Mutating a nanobody against amidophosphoribosyltransferase

The target is amidophosphoribosyltransferase from Chloroflexota: MRNMRMFKETIEYALNLLFPIHCLHCGTSGALLCPRCIATIPSIPPPICRHCGNPLGRGERCLPCQYLPLRLSGLRVASSYREPLRSTIHALKYEGKRQLGEPLGCLLAQAYQRYGMQSDLIIPVPLHHERLQRRGYNQAQVLATICARQLNIPLVPTLLTRVRTTSTQVQLSAYERRINLQGAFQCQHGSTNTIIRNRRILIIDDVCTTGATLEACAAPLIAAGAKNVWGLVLARPTVTNYTTAT

The starting nanobody, numbered sequentially along its chain, is: EVQLVESGGGLVKPGGSLRLSCAASGRTFSLYTMAWFRQAPGKEREFVSAIYRGGSTFYADSVKGRFTISRDNAKNSLYLQMNSLRAEDTAVYYCAAIRDNTLSDISSEYDYWGQGTLVTVSS

Folding the sequences together gives this model.
């Protein structure tokens, strides 16, 4: 299905002639997320937690990261989970608007550069096979593809696979979610010395609540000898907000 | 689209060297990740080496330290310098390409393939 990109571009062109697109936030024609609305999406102001990237009032690490830090090198967040970003992520994730990957992936690339991140390769968080069939694409892979292209960093979309279905229990604590996801991901066979060892790896997802998924993805990479493993996401919704959006 | 043509294969004694070339047609060569795969008789095609469009290189364990991948974007050419050759290196060597910023050691991820060039390492 390597010609899928050309086929999808042709369909989008035809649909735009028949059904002109409007900005999801302001209604202006010409784009699903126009440049003016993109410009309103803020960066996260310093200081931030050195480990997880959450905003701080002071200090170097937030209380959760002092007490029970995620077992990866760190996490960075492009913006806060507010409009117009919130609705745009929802449209990418649930409404089939995969063309929103372009502006959102560019936001990730800009955050990468703003934070001075240093990675050798980029991977997406793998999507569960049942959700991939329903949604038709992995939104993390859409975002990672654009981000990697903008940064001219290799994308390795097949490096991790999701090998276990995990509970989506709404009321799991942060620690319980970390336990639930242990062993859910594995490295693709044969990649340890070729791709992973001594490499700085960046994991991309659209959103992150507790960070448990990113930690679970990082574990097999660290075990295989990655030099470091960082996460980068568009935003961190609260558990309540994320659950109602899901 | 890109068309790939390998050359430089032949018969060589163990411990010898060969340089494989892959000529690419098309003005977008600089946008591709380029790779070498090989297939010995009766075996599955296996990854040898890749070079990302930005220059980063990757090698299978079995060839690391002996083989060097390189590219010349001005000449639309990919190279594989093979030193300290062993009998186990006997195979048909394939040039492969994938567009975009993707890197993989998995052959099914590559869109474009050459016809192959035979390398035989024998006394």
């Amino acid at each position: 299905m390597r010609n899928m990109r050309m086929f999808k571009e042709t369909i989008e062109y035809a649909l735009n002639l028949l059904f002109p697109i409007h900005c999801l936030h302001c209604g202006t024609s010409g784009a699903l997320l126009c440049p003016r609305c993109i410009a309103t999406i803020p960066s996260i102001p310093p200081p931030i937690c050195r480990h997880c990237g959450n905003p701080l009032g002071r200090g170097e690490r937030c209380l959760p990261c002092q007490y029970l830090p995620l077992r990866l090198s760190g996490l960075r967040v492009a913006s806060s989970y507010r409009e117009p970003l919130r609705s745009t992520i929802h449209a990418l994730k649930y409404e089939g608007k995969r063309q929103l990957g372009e502006p959102l992936g560019c936001l990730l690339a800009q955050a990468y550069q703003r934070y001075g991140m240093q990675s050798d390769l980029i991977i997406p968080v793998p999507l569960h096979h049942e959700r991939l069939q329903r949604r038709g694409y992995n939104q993390a892979q859409v975002l990672a593809t654009i981000c990697a292209r903008q940064l001219n960093i290799p994308l390795v979309p097949t490096l991790l696979t999701r090998v276990r279905t995990t509970s989506t229990q709404v009321q799991l604590s942060a620690y319980e979610r970390r336990i639930n996801l242990q062993g859910a991901f594995q490295c693709q066979h044969g990649s340890t010395n070729t791709i992973i060892r001594n490499r700085r790896i960046l994991i991309i997802d659209d959103v992150c609540t507790t960070g448990a998924t990113l930690e679970a993805c990082a574990a097999p990479l660290i075990a295989a000898g990655a030099k470091n493993v960082w996460g980068l996401v568009l935003a961190r919704p609260t558990v309540t907000n994320y659950t109602t959006a899901t | 689209e890109v068309q790939l043509v390998e050359s430089g294969g032949g018969l060589v004694k163990p411990g010898g060297s060969l340089r494989l070339s892959c000529a690419a047609s098309g003005r977008t060569f600089s946008l591709y990740t380029m790779a070498w795969f090989r297939q010995a008789p009766g075996k599955e095609r296996e990854f040898v080496s890749a070079i990302y469009r930005g220059g980063s290189t990757f090698y299978a364990d079995s060839v690391k330290g002996r083989f060097t991948i390189s590219r010349d974007n001005a000449k639309n050419s990919l190279y594989l310098q093979m030193n300290s050759l062993r009998a186990e290196d006997t195979a048909v060597y394939y040039c492969a390409a994938i567009r975009d910023n993707t890197l993989s050691d998995i052959s099914s991820e590559y869109d474009y393939w050459g016809q192959g060039t035979l390398v035989t390492v024998s006394s």

All the complexes here are computer models, and all the binding outcomes are predicted rather than measured.

Is Y52M + E109Y harmful or helpful to the nanobody? Very harmful, the prediction says. In the parent, CDR2 residue Y52 lies against the target's N152, I153 and P154 and hydrogen-bonds to the first two, while E109 in CDR3 touches target T158. The mutant has no reliable docked position, and neither mutation can be blamed separately. The starting design remains the parent.

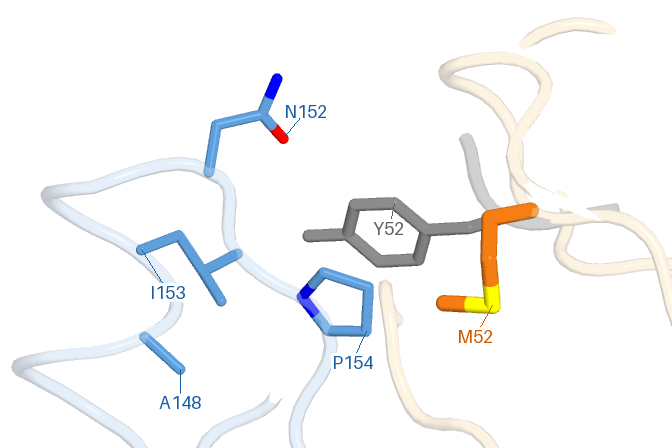
Y52M near target A148, N152, I153 and P154, with the old side chain gray, the new one orange and target residues blue. Each close-up shows one of several predicted models, with close polar atoms joined by dashes; some don't hold up in repeat predictions, and the text doesn't count them.

Does Y52L alone give the target a stronger partner than the parent? No, a far weaker one in the model, and it is dropped. Leucine is hydrophobic but lacks tyrosine's ring and hydroxyl, and no convincing complex emerges. One or both features probably matter against the target's N152 to P154 loop.

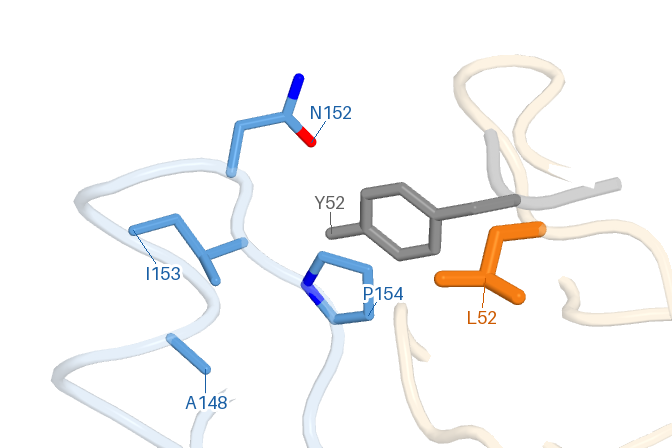
Y52L beside target A148, N152, I153 and P154.

Does L103I + Y110R strengthen, weaken or preserve binding? It weakens it greatly, by this estimate. In the parent's CDR3, L103 rests on target P154 and V156 and forms a backbone hydrogen bond with L155, while Y110 has no lasting target contact. The mutant cannot be placed with confidence and is set aside. Isoleucine's branch near the backbone could disturb that fit, but Y110R may also contribute.

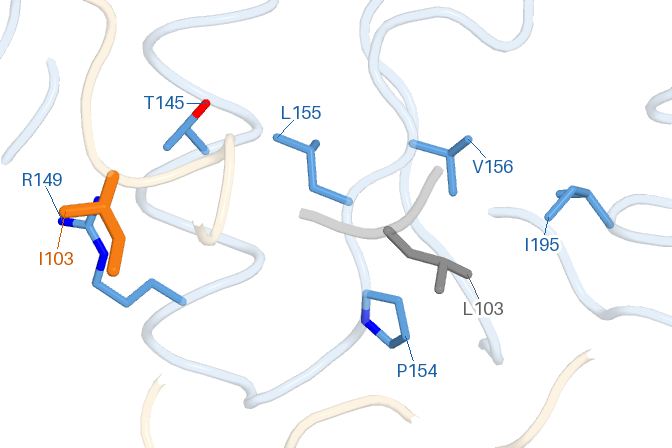
L103I overlaid on the parent's pose, with target P154, L155 and V156 among its neighbors.

Does L103W + Y110Q hurt or help? It appears to hurt predicted binding badly, so the parent stays. Tryptophan may be too bulky for leucine's place on target P154 and V156. With two mutations and no dependable model of the complex, however, the cause remains open.

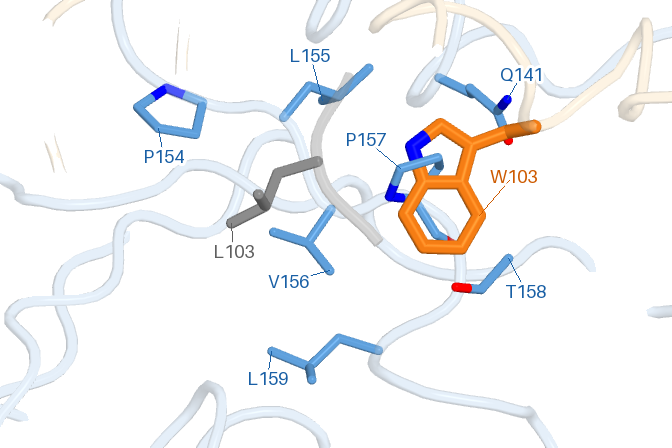
L103W overlaid on the parent's pose, along target P154 to L159.

Would I106S make the nanobody a stronger partner? No, a weaker one is predicted, and it is not kept. I106 in CDR3 leans on target Q188, which the smaller, polar serine hardly reaches. The lost packing is a plausible explanation.

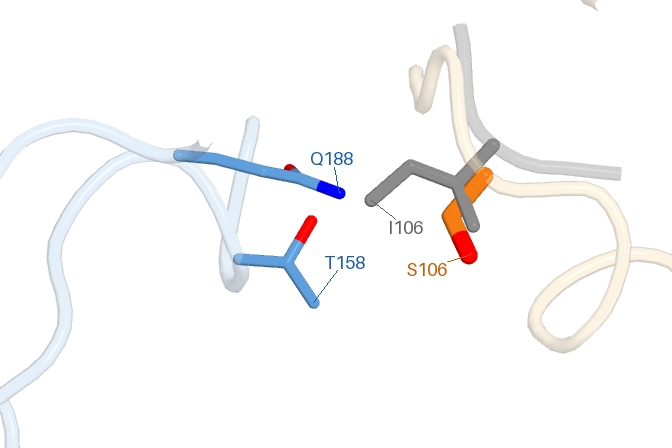
I106S with target T158 and Q188.

What is the best estimate for L103W by itself: stronger, weaker or unchanged binding? Much weaker, as computed. Leucine's fit against target P154 to V156 gives way to an uncertain pose even with the nanobody's Y110 intact. Tryptophan is therefore enough to do the damage, perhaps by crowding the backbone pairing with target L155. The parent is unchanged.

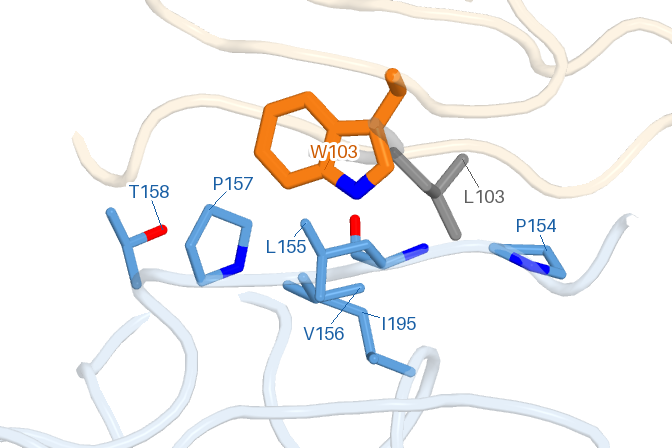
L103W with target P154 to T158 and I195.

Is L31I + R53K harmful or helpful? Helpful, according to the prediction, and this mutant becomes the parent. Position 31 in CDR1 makes no consistent target contact before or after. In CDR2, R53 hydrogen-bonds to target N152, whereas lysine keeps the positive charge but only grazes it. Elsewhere, the nanobody's D105 gains packing against target I195. These contacts do not clearly explain the gain, and neither mutation can take the credit alone.

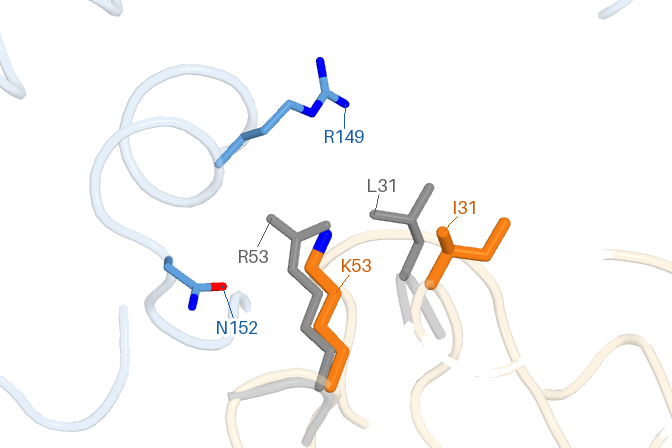
L31I + R53K with target R149 and N152.

Does N101D offer the target a stronger partner than this new parent? No, the model points to a weaker one, so N101 stays. Both versions of this CDR3 residue touch target R149 and pair with the backbone of target L155. The nanobody's F58 gains contact with target P154, while its Y52 loses the hydrogen bond to N152. A negative charge beside arginine looks attractive, but no salt bridge appears, and partly burying that charge may be costly.

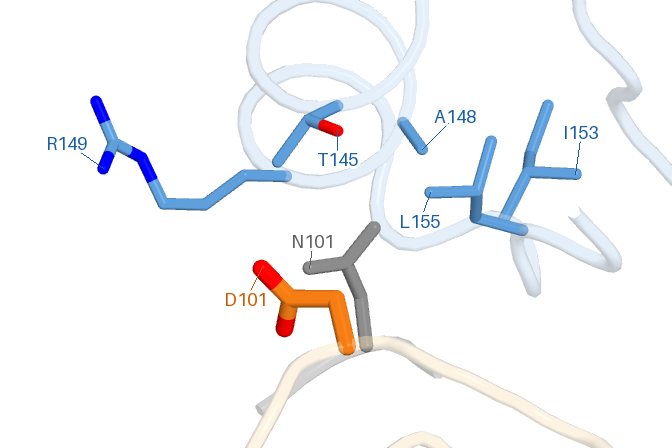
N101D among target T145, A148, R149, I153 and L155.

Is Y52F expected to strengthen, weaken or preserve binding? To strengthen it, by this estimate, and the mutation is carried forward. Removing the hydroxyl gives up the hydrogen bond to target N152, but the ring still covers N152, I153 and P154. The nanobody's N101 also gains hydrogen bonds to the backbone of target A148 and I153. This suggests that the ring is what leucine was missing, and that the hydroxyl is dispensable.

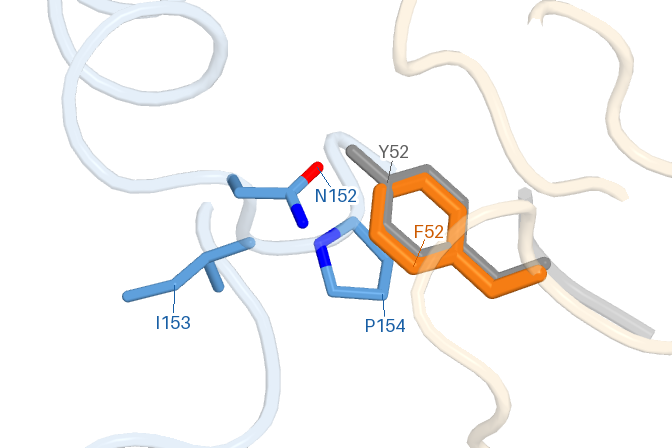
Y52F against target N152, I153 and P154.

Does K53T do harm or good? Harm, judging by the prediction, so the parent keeps lysine. Threonine makes a hydrogen bond to target N152, which lysine scarcely touches, but the nanobody's N101 loses its packing on target A148. A new bond in CDR2 may not repay a poorer fit in CDR3.

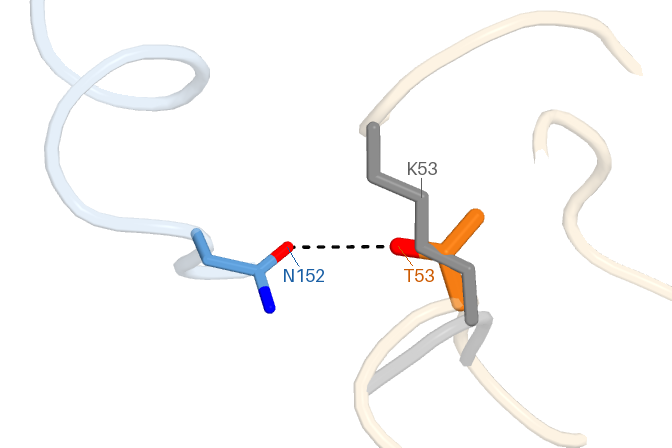
K53T next to target N152.

Does the target get a stronger partner with F52L? No, a much weaker one is expected, and F52 stays. Phenylalanine spans target N152 to P154, whereas the leucine mutant finds no trustworthy pose. As with Y52L, a branched hydrophobic side chain seems a poor substitute for a flat ring.

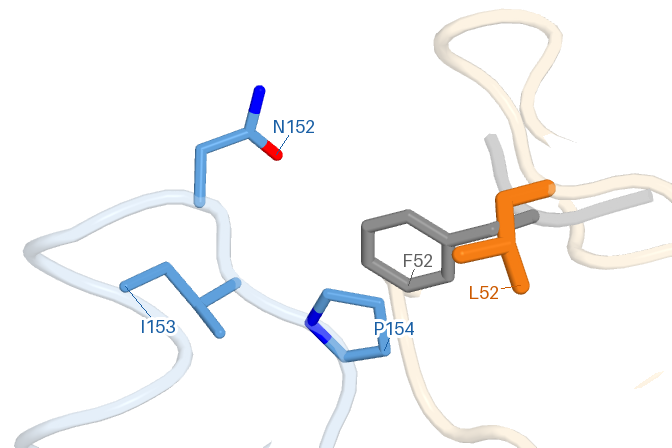
F52L with target N152, I153 and P154.

Would L103D strengthen binding, weaken it or leave it alone? It weakens it sharply in the calculation and is discarded. The parent's L103 contacts target V156 and pairs with the backbone of L155, but the mutant cannot be docked reliably. A short, charged side chain probably suits this hydrophobic patch poorly.

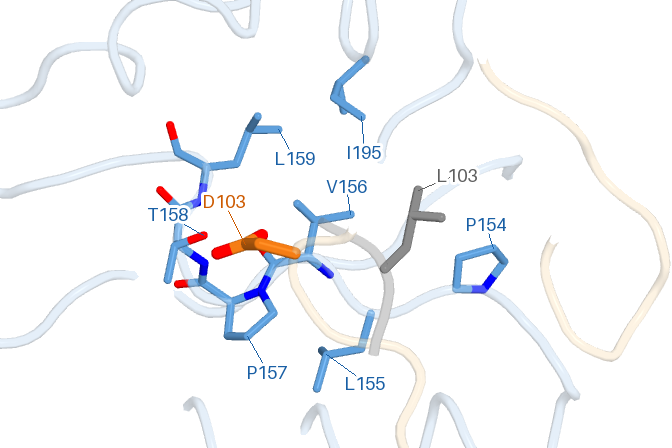
L103D overlaid on the parent's pose, near target P154 to L159 and I195.

Is D105H a hindrance or a help? A help to predicted binding, and the mutant takes over as parent. In CDR3, aspartate hydrogen-bonds to target S191 and touches I195. Histidine instead settles against target Q188, G190 and S191 and hydrogen-bonds to the backbone of H189. Its ring offers both a flat surface and polar nitrogens, a combination that seems to suit this loop.

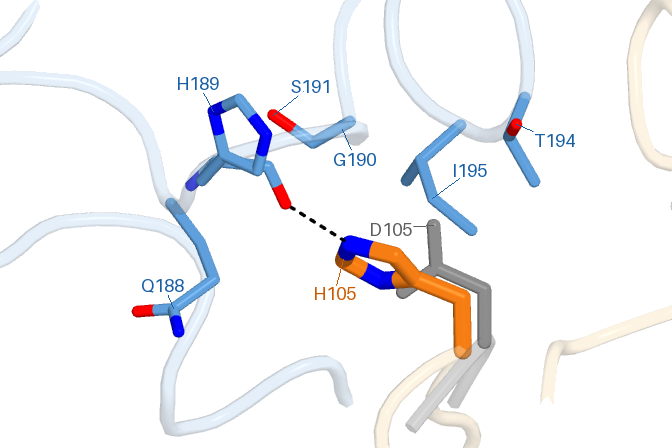
D105H beside target Q188 to S191, T194 and I195.

Can T57Y make a stronger partner than the parent? No, a far weaker one by prediction, so it is left behind. T57 in CDR2 bonds through its backbone to target R199, which tyrosine only brushes. The nanobody's framework residues D61 and K64 also lose their contacts with target N193, and its H105 loses contact with target G190. Although its I106 picks up target T158, the scattered losses suggest that the larger residue shifts how the nanobody sits.

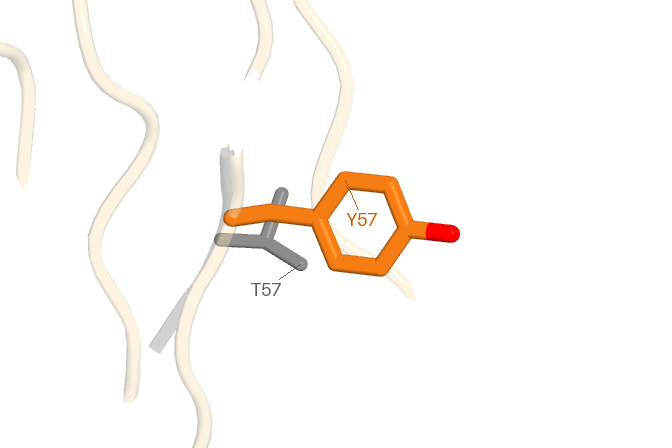
T57Y, with no target residue near enough to be drawn.

Does F52V strengthen, weaken or preserve binding? It weakens it severely, by this estimate, and is not kept. Valine retains contact with target P154 but not N152 or I153. The nanobody's N101 also stops packing on target A148 and R149, and its K64 loses the hydrogen bond to target N193. The ring may thus help seat other parts of the interface.

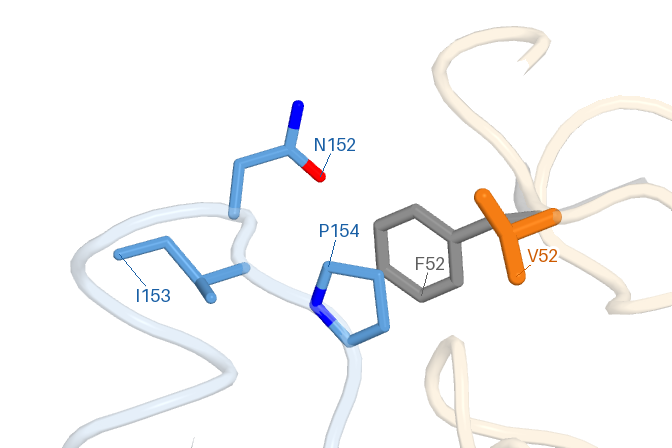
F52V facing target N152, I153 and P154.

The best design overall carries L31I + Y52F + R53K + D105H. It is predicted to bind far better than the starting nanobody, though confidence in its modeled interface is only moderate.

Its sequence is: EVQLVESGGGLVKPGGSLRLSCAASGRTFSIYTMAWFRQAPGKEREFVSAIFKGGSTFYADSVKGRFTISRDNAKNSLYLQMNSLRAEDTAVYYCAAIRDNTLSHISSEYDYWGQGTLVTVSS

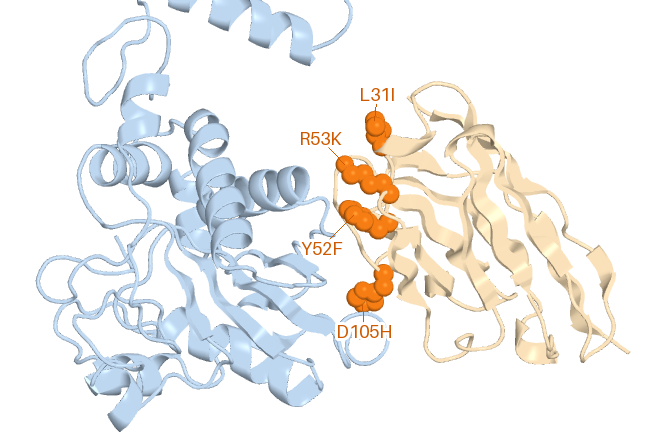
The final complex, with the target pale blue, the nanobody pale orange and the side chains that differ from the start as orange spheres.

The predictions favor a binder that fits closely along the target's N152 to T158 loop. On the nanobody, that means an aromatic ring at 52, preferably phenylalanine, with asparagine at 101 and leucine at 103 both pairing with the backbone of target L155. Along the target's Q188 to R199 stretch, they favor histidine at binder position 105, a hydrophobic residue such as isoleucine at 106 and a compact threonine at 57. The nanobody's F47, F58, D61 and K64 also contact this stretch, though no mutant tests them.

The predictions argue against aliphatic replacements at 52, tryptophan or aspartate at 103, aspartate at 101, serine at 106 and tyrosine at 57. They also prefer lysine to threonine at 53, and give no reason to chase a hydrogen bond to target N152: the best design simply packs a ring against it.